Engineer: The target is a DUF3906 family protein from Bacillales.

Target sequence: MSKQEELFLYRVQVKEETKGTMYIVVLAPSDEKAFAFAEQELERHMIVTPKVKEWLLLEKRRVHSGSGYVIDPTETE

Starting nanobody, numbered sequentially like the target: DVQLVESGGGLVQAGGSLRLSCAASGFTFSDYDMYWGRQAPGKGREWVSGIFKNPRIKAYASSVKGRFTISRDNAKNTLYLQMNNLKPEDTALYYCVKADGDIGDLNEVDDDGVYWGQGTQVTVSS

Structure prediction before any mutation:
């Protein structure tokens, strides 16, 4: 009955003041949760509180059998 | 009741710049994610860029990333798209878009719960 079990794959780019550009991938049922999860993942990654002015959503796709993406280092810069 | 009025389109040479504006009314602007979409002649609609109700969060189609900048001014109920280094491929009717909820896959356009303005024409000559 509920639609909240549908998951989306989110790929998010951040430019952090000290560490520079990083990419975060999360699975979430909604945009609000995805951005919260991405922020939590970044906070777990860094020793100090991250300073990010802007988050870029690079990709959002429904998750189903066969879902995937290519990480091409020449495109992520 | 929802009204989205785009402006700022025109004819520009390749490499040029334009700034699109969208005046929004009929809803609480700051409560909604906002988007720009476009439709080239003979083609389907596509998403161009998005800015979330948290304006620190933005999205861009890969074809415009690095060239286009989305922004919003919640005090003026206005959405903006700064378009730099324009290419002939950017020629399209550009729409201001309000979504009631999360849009689905960024690679697909779905009209359910989505309100489109009338559009402003951008024509980029080579």
């Amino acid at each position: 009955m509920s639609k909240q079990e549908e998951l989306f794959l989110y790929r998010v780019q951040v430019k952090e003041e000290t560490k520079g550009t990083m990419y975060i991938v999360v699975l979430a049922p909604s945009d609000e949760k995805a951005f919260a999860f991405a922020e939590q993942e970044l906070e777990r990654h860094m020793i100090v509180t991250p300073k990010v002015k802007e988050w870029l959503l690079l990709e959002k796709r429904r998750v189903h059998s066969g879902s995937g993406y290519v990480i091409d280092p020449t495109e992520t810069e | 009741d929802v009204q989205l009025v785009e402006s700022g389109g025109g004819l520009v040479q390749a490499g040029g710049s334009l700034r699109l504006s969208c005046a929004a009314s009929g809803f609480t602007f700051s409560d909604y994610d906002m988007y720009w979409g476009r439709q080239a002649p003979g083609k389907g609609r596509e998403w161009v860029s998005g800015i979330f109700k948290n304006p620190r969060i933005k999205a861009y189609a890969s074809s415009v990333k690095g060239r286009f900048t989305i922004s919003r001014d919640n005090a003026k109920n206005t959405l903006y798209l700064q378009m730099n280094n324009l290419k002939p491929e950017d020629t399209a009717l550009y729409y201001c878009v309000k979504a009631d909820g999360d849009i689905g896959d960024l690679n697909e356009v779905d009209d359910d719960g989505v309100y489109w303005g009338q559009g402003t024409q951008v024509t980029v000559s080579s």

All structures and binding effects here are model predictions, not experimental findings.

I'd welcome your opinion on whether F52I/E108R pushes the binder's predicted affinity up or down.

Analyst: Sharply down, by prediction. The binder's F52, in CDR2, rests against target D31 and F35, while E108, in CDR3, forms a salt bridge with target R62. Losing the ring or reversing the charge could hurt, but the variant has no reliable pose to tell us which.

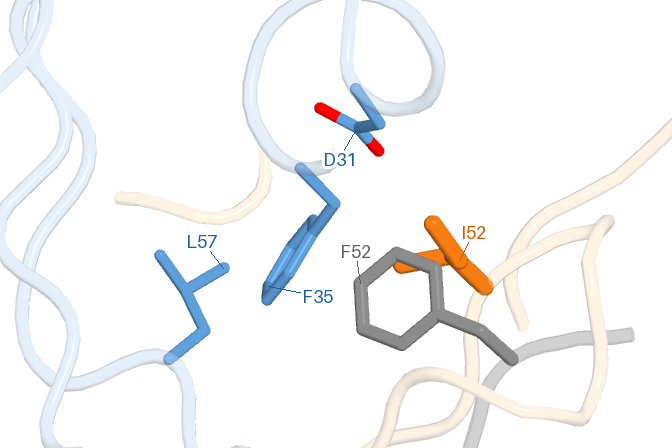
F52I beside target D31, F35 and L57, with the old side chain gray, the new one orange and target residues blue. Each close-up shows one of several predicted models, with close polar atoms joined by dashes; the text counts only contacts that most of the models share.

Engineer: Does predicted binding get worse or better with L106F/G113F?

Analyst: Worse, most likely. In CDR3, L106 packs against target L57, E59 and K60 and makes a backbone hydrogen bond with K60. Neither new phenylalanine keeps steady contact, and binder K58 loses its salt bridge to target E54.

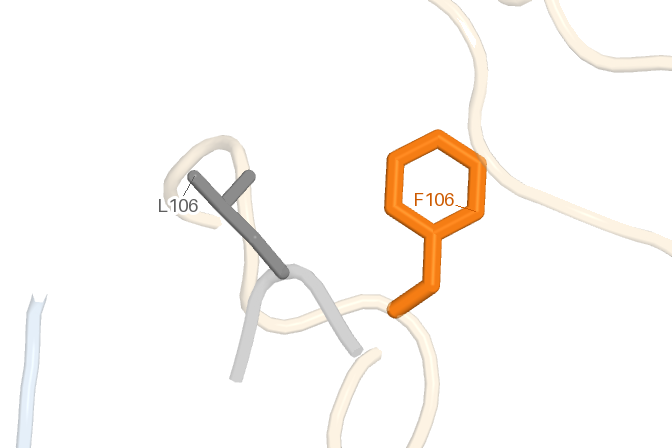
L106F, with the old binder overlaid on the new pose and no target residue near enough to draw.

Engineer: In which direction does K58Q/I103L push binding?

Analyst: Steeply downward, the model predicts, leaving the pose uncertain. Glutamine cannot reproduce binder K58's salt bridge to target E54, a plausible cost. However, I103, whose backbone hydrogen-bonds to target K60, changes too.

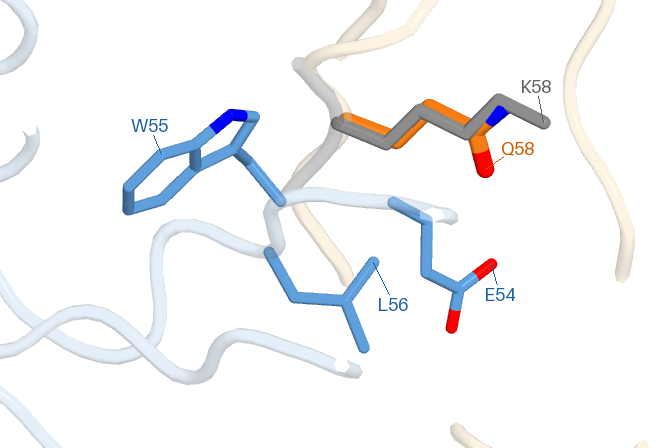
K58Q with target E54, W55 and L56.

Engineer: Does G104A/E108L move affinity up or down?

Analyst: Up, in the predictions, so this becomes the parent sequence. Alanine at 104 only grazes target K60 and R62, L108 gives up the bridge to R62, and binder L106 loses contacts. None of that explains the gain, though alanine might stiffen CDR3.

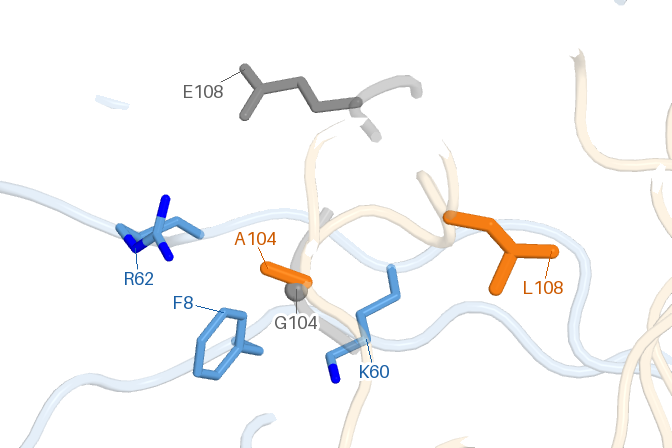
G104A/E108L with target F8, K60 and R62.

Engineer: Is modelled binding worse or better with D102R/A104Y?

Analyst: Much worse, most likely, with no dependable pose. Binder D102 sits against target D31 and hydrogen-bonds to its backbone despite their like charges. Arginine looks complementary but may sacrifice that bond, and tyrosine may crowd the loop.

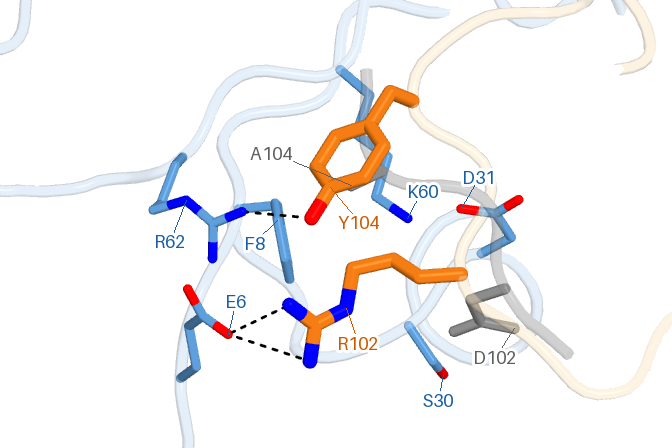
D102R/A104Y with target E6, F8, S30, D31, K60 and R62.

Engineer: Which way does F52Y/I57Y push binding?

Analyst: Upward, by prediction, and both substitutions join the parent sequence. Y52 still packs on target D31 and F35 and adds a hydrogen bond to D31. Y57 keeps isoleucine's contacts with target F35 and W55 while reaching E39 with a hydrogen bond. Binder Y60 also gains backbone pairing with target L57. Tyrosine plausibly suits this surface by offering a ring to the aromatics and a hydroxyl to the acids.

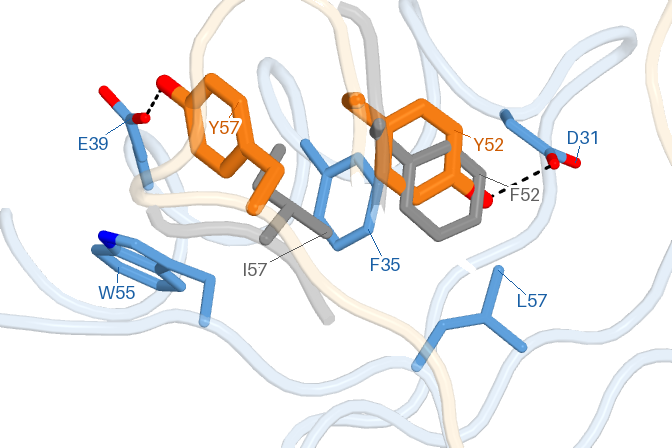
F52Y/I57Y with target D31, F35, E39, W55 and L57.

Engineer: What's your view of Y52K/D105T: affinity up or down?

Analyst: Far down, the model says. K52 forms a salt bridge with target D31 but stops packing on F35. In CDR3, D105 bridges to target R62 in the parent sequence, whereas threonine merely brushes K60. Binder Y60's backbone pairing also goes.

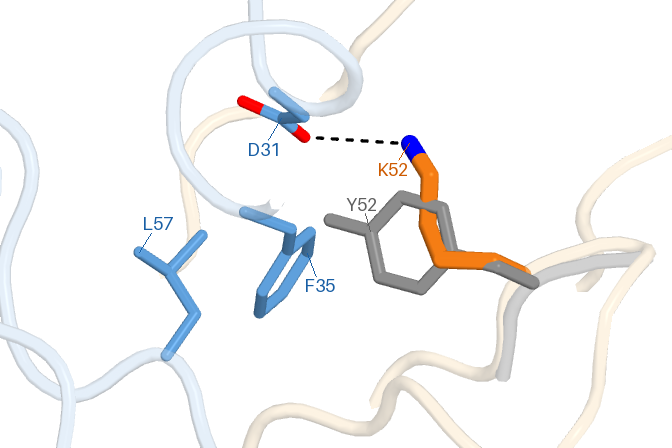
Y52K with target D31, F35 and L57.

Engineer: Can you tell me whether Y52R/D102Y is predicted to bind worse or better?

Analyst: Far worse, most likely, and it cannot be placed with confidence. Both replaced residues hydrogen-bond to target D31, and D102 also forms a salt bridge with target K60 in this parent sequence, so the design may lose its hold there.

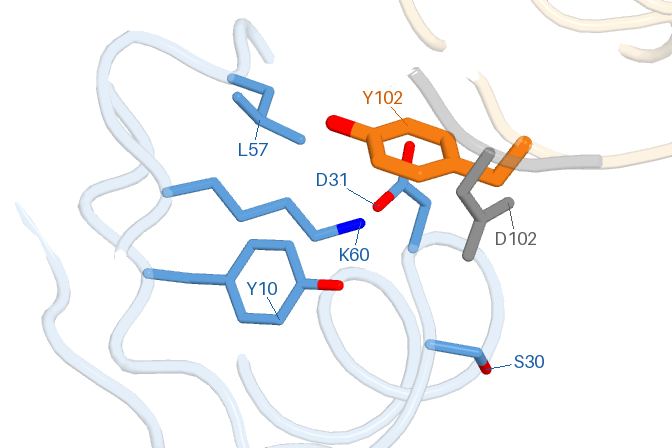
D102Y overlaid on the earlier pose, with target Y10, S30, D31, L57 and K60.

Engineer: Where does Y52M/D105Y take binding?

Analyst: Well downward, as modelled. Methionine packs on target E32 and F35 but loses the hydrogen bond to D31, and Y105 abandons target R62. New contacts from binder residues 102 to 104 apparently fail to compensate.

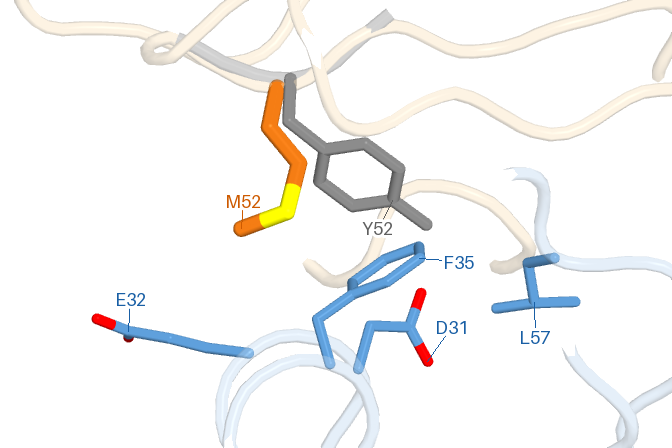
Y52M with target D31, E32, F35 and L57.

Engineer: Would Y57V/D105Q send affinity up or down?

Analyst: Down a long way, by prediction. Valine still packs on target F35 and W55 but misses E39, and neutral glutamine only skims target K60 and R62. Either lost polar interaction could matter, as could binder Y60's backbone pairing, which disappears again.

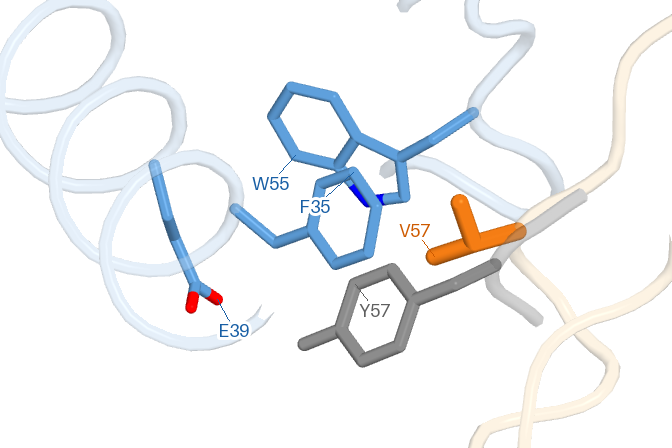
Y57V with target F35, E39 and W55.

Engineer: Does R56G/Y57L make computed binding worse or better?

Analyst: Much worse, most likely, without a trustworthy pose. Binder R56 hydrogen-bonds to the backbone of target V52 and pairs main chains with W55. Glycine may loosen that stretch of CDR2, and leucine has no hydroxyl for target E39.

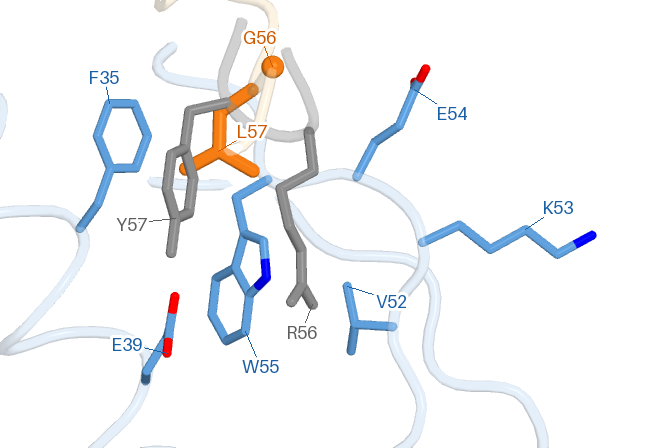
R56G/Y57L overlaid on the earlier pose, with target F35, E39, V52, K53, E54 and W55.

Engineer: In which direction does Y52K/L106F push binding?

Analyst: Strongly downward, in the model. Lysine again bridges to target D31 and leaves F35. Binder L106 has no stable contact in this parent sequence, and F106 gains one with target L57. I infer that charge pairing is a poor substitute for the ring at 52.

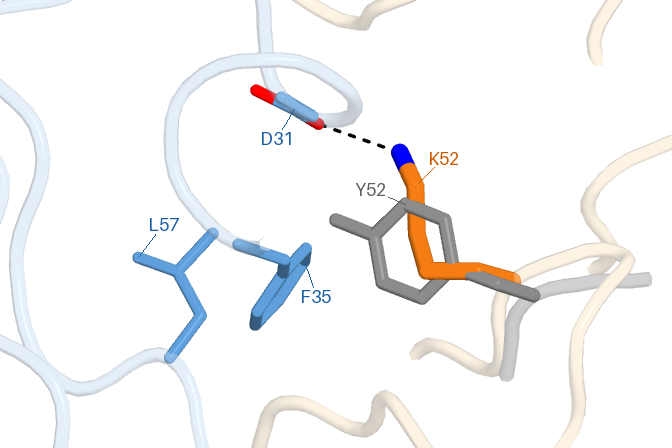
Y52K in this design, with target D31, F35 and L57.

Engineer: How do you read K58Y/A59L: affinity up or down?

Analyst: Down, by prediction. Y58 preserves the backbone pairing with target W55 and L57 and still touches E54, but the salt bridge is gone. L59 packs on target L57 as alanine does. Binder R56 trades target V52 for a bridge to E39, and Y60 loses its pairing.

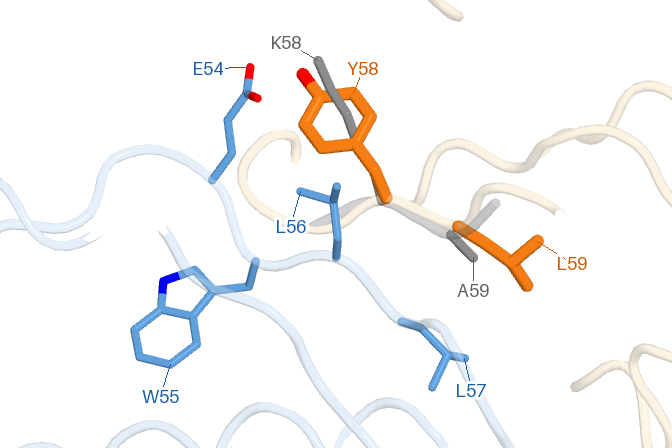
K58Y/A59L with target E54, W55, L56 and L57.

Engineer: Is Y52R/D102T expected to be worse or better for binding?

Analyst: Far worse, most likely, with the pose unresolved. The tyrosine ring is lost again, and threonine lacks the charge for target K60. Their separate effects remain unknown.

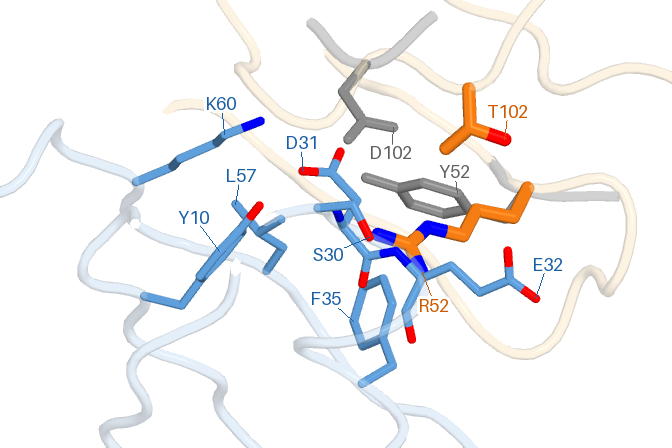
Y52R/D102T overlaid on the earlier pose, with target Y10, S30, D31, E32, F35, L57 and K60.

Engineer: Which way does A59N/D102S move binding?

Analyst: Downward, the model predicts. N59 still packs on target L57, but S102 lets go of D31 and K60. Binder R56 again switches to target E39, and Y60 comes unpaired. Removing the like charge beside D31 brings no evident reward.

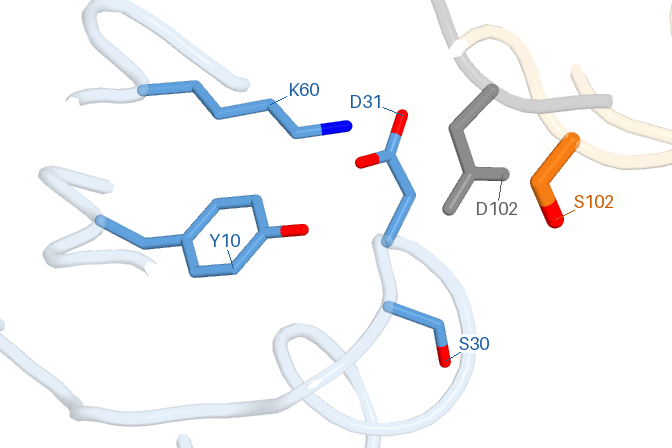
D102S with target Y10, S30, D31 and K60.

Engineer: Do you expect Y57Q/A104P to push affinity up or down?

Analyst: Down, as computed. Glutamine keeps the packing on target F35 and W55 yet, although polar, makes no hydrogen bond to E39. Proline loses the contact that A104 now has with target K60. Tyrosine's reach may be what matters at 57.

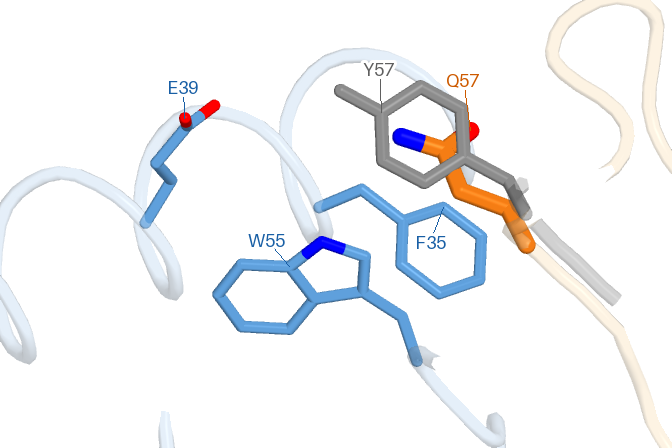
Y57Q with target F35, E39 and W55.

Engineer: Does predicted binding get worse or better with L106W/L108E?

Analyst: Better, most likely, making this the new parent sequence. Neither leucine holds the target steadily, W106 only brushes target K60, and the restored E108 has no lasting contact. Binder A104 gains packing on target F8, so the benefit may come indirectly through the shape of CDR3.

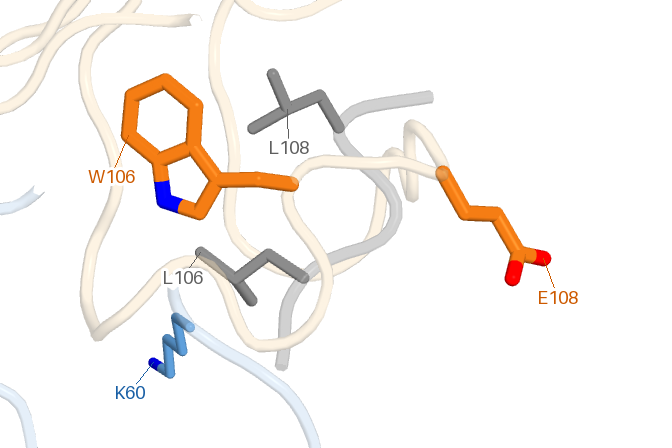
L106W/L108E near target K60, with the old binder overlaid on the new pose.

Engineer: In which direction does R56L/D102A push binding?

Analyst: Far downward, by prediction. L56 retains backbone pairing with target W55 but loses the packing there and the hydrogen bond to V52. A102 leaves target D31, and binder A104 comes off F8. Both new side chains lack the polar groups that probably help anchor these loops.

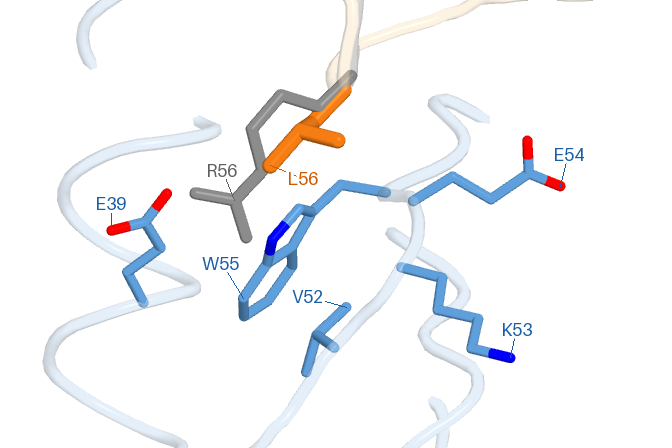
R56L with target E39, V52, K53, E54 and W55.

Engineer: Which design comes out best overall?

Analyst: The one carrying F52Y/I57Y/G104A/L106W, with position 108 back at glutamate. It is predicted to bind far better than the start, with a confidently modelled interface.

Final sequence: DVQLVESGGGLVQAGGSLRLSCAASGFTFSDYDMYWGRQAPGKGREWVSGIYKNPRYKAYASSVKGRFTISRDNAKNTLYLQMNNLKPEDTALYYCVKADGDIADWNEVDDDGVYWGQGTQVTVSS

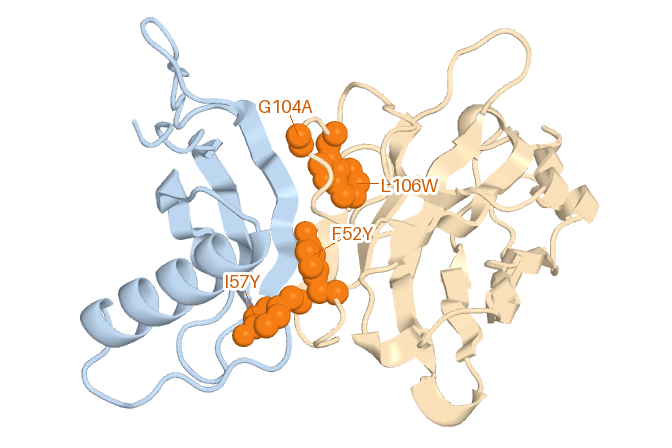
The final complex, with the target pale blue, the binder pale orange and side chains that differ from the start as orange spheres.

Engineer: What does this target want from a binder?

Analyst: The predictions favor tyrosines at binder positions 52 and 57, packing around target F35 and hydrogen-bonding to D31 and E39. They favor backbone pairing from binder R56, K58 and Y60 along the target's W55 to L57 strand, with R56 reaching target V52, K58 bridging to E54 and a small alanine at 59. Framework K65 adds contacts with target Q13 and L58.

In CDR3, they favor aspartate at 102 for the backbone of target D31, aspartate at 105 for R62, and alanine at 104 against F8, with the backbone of binder I103 holding target K60.

They disfavor replacing the tyrosines with aliphatic or basic residues, removing those charged anchors, or putting a positive charge at 52 or 102 simply because target D31 is acidic. Every substitution comes paired with another, so these preferences remain inferences.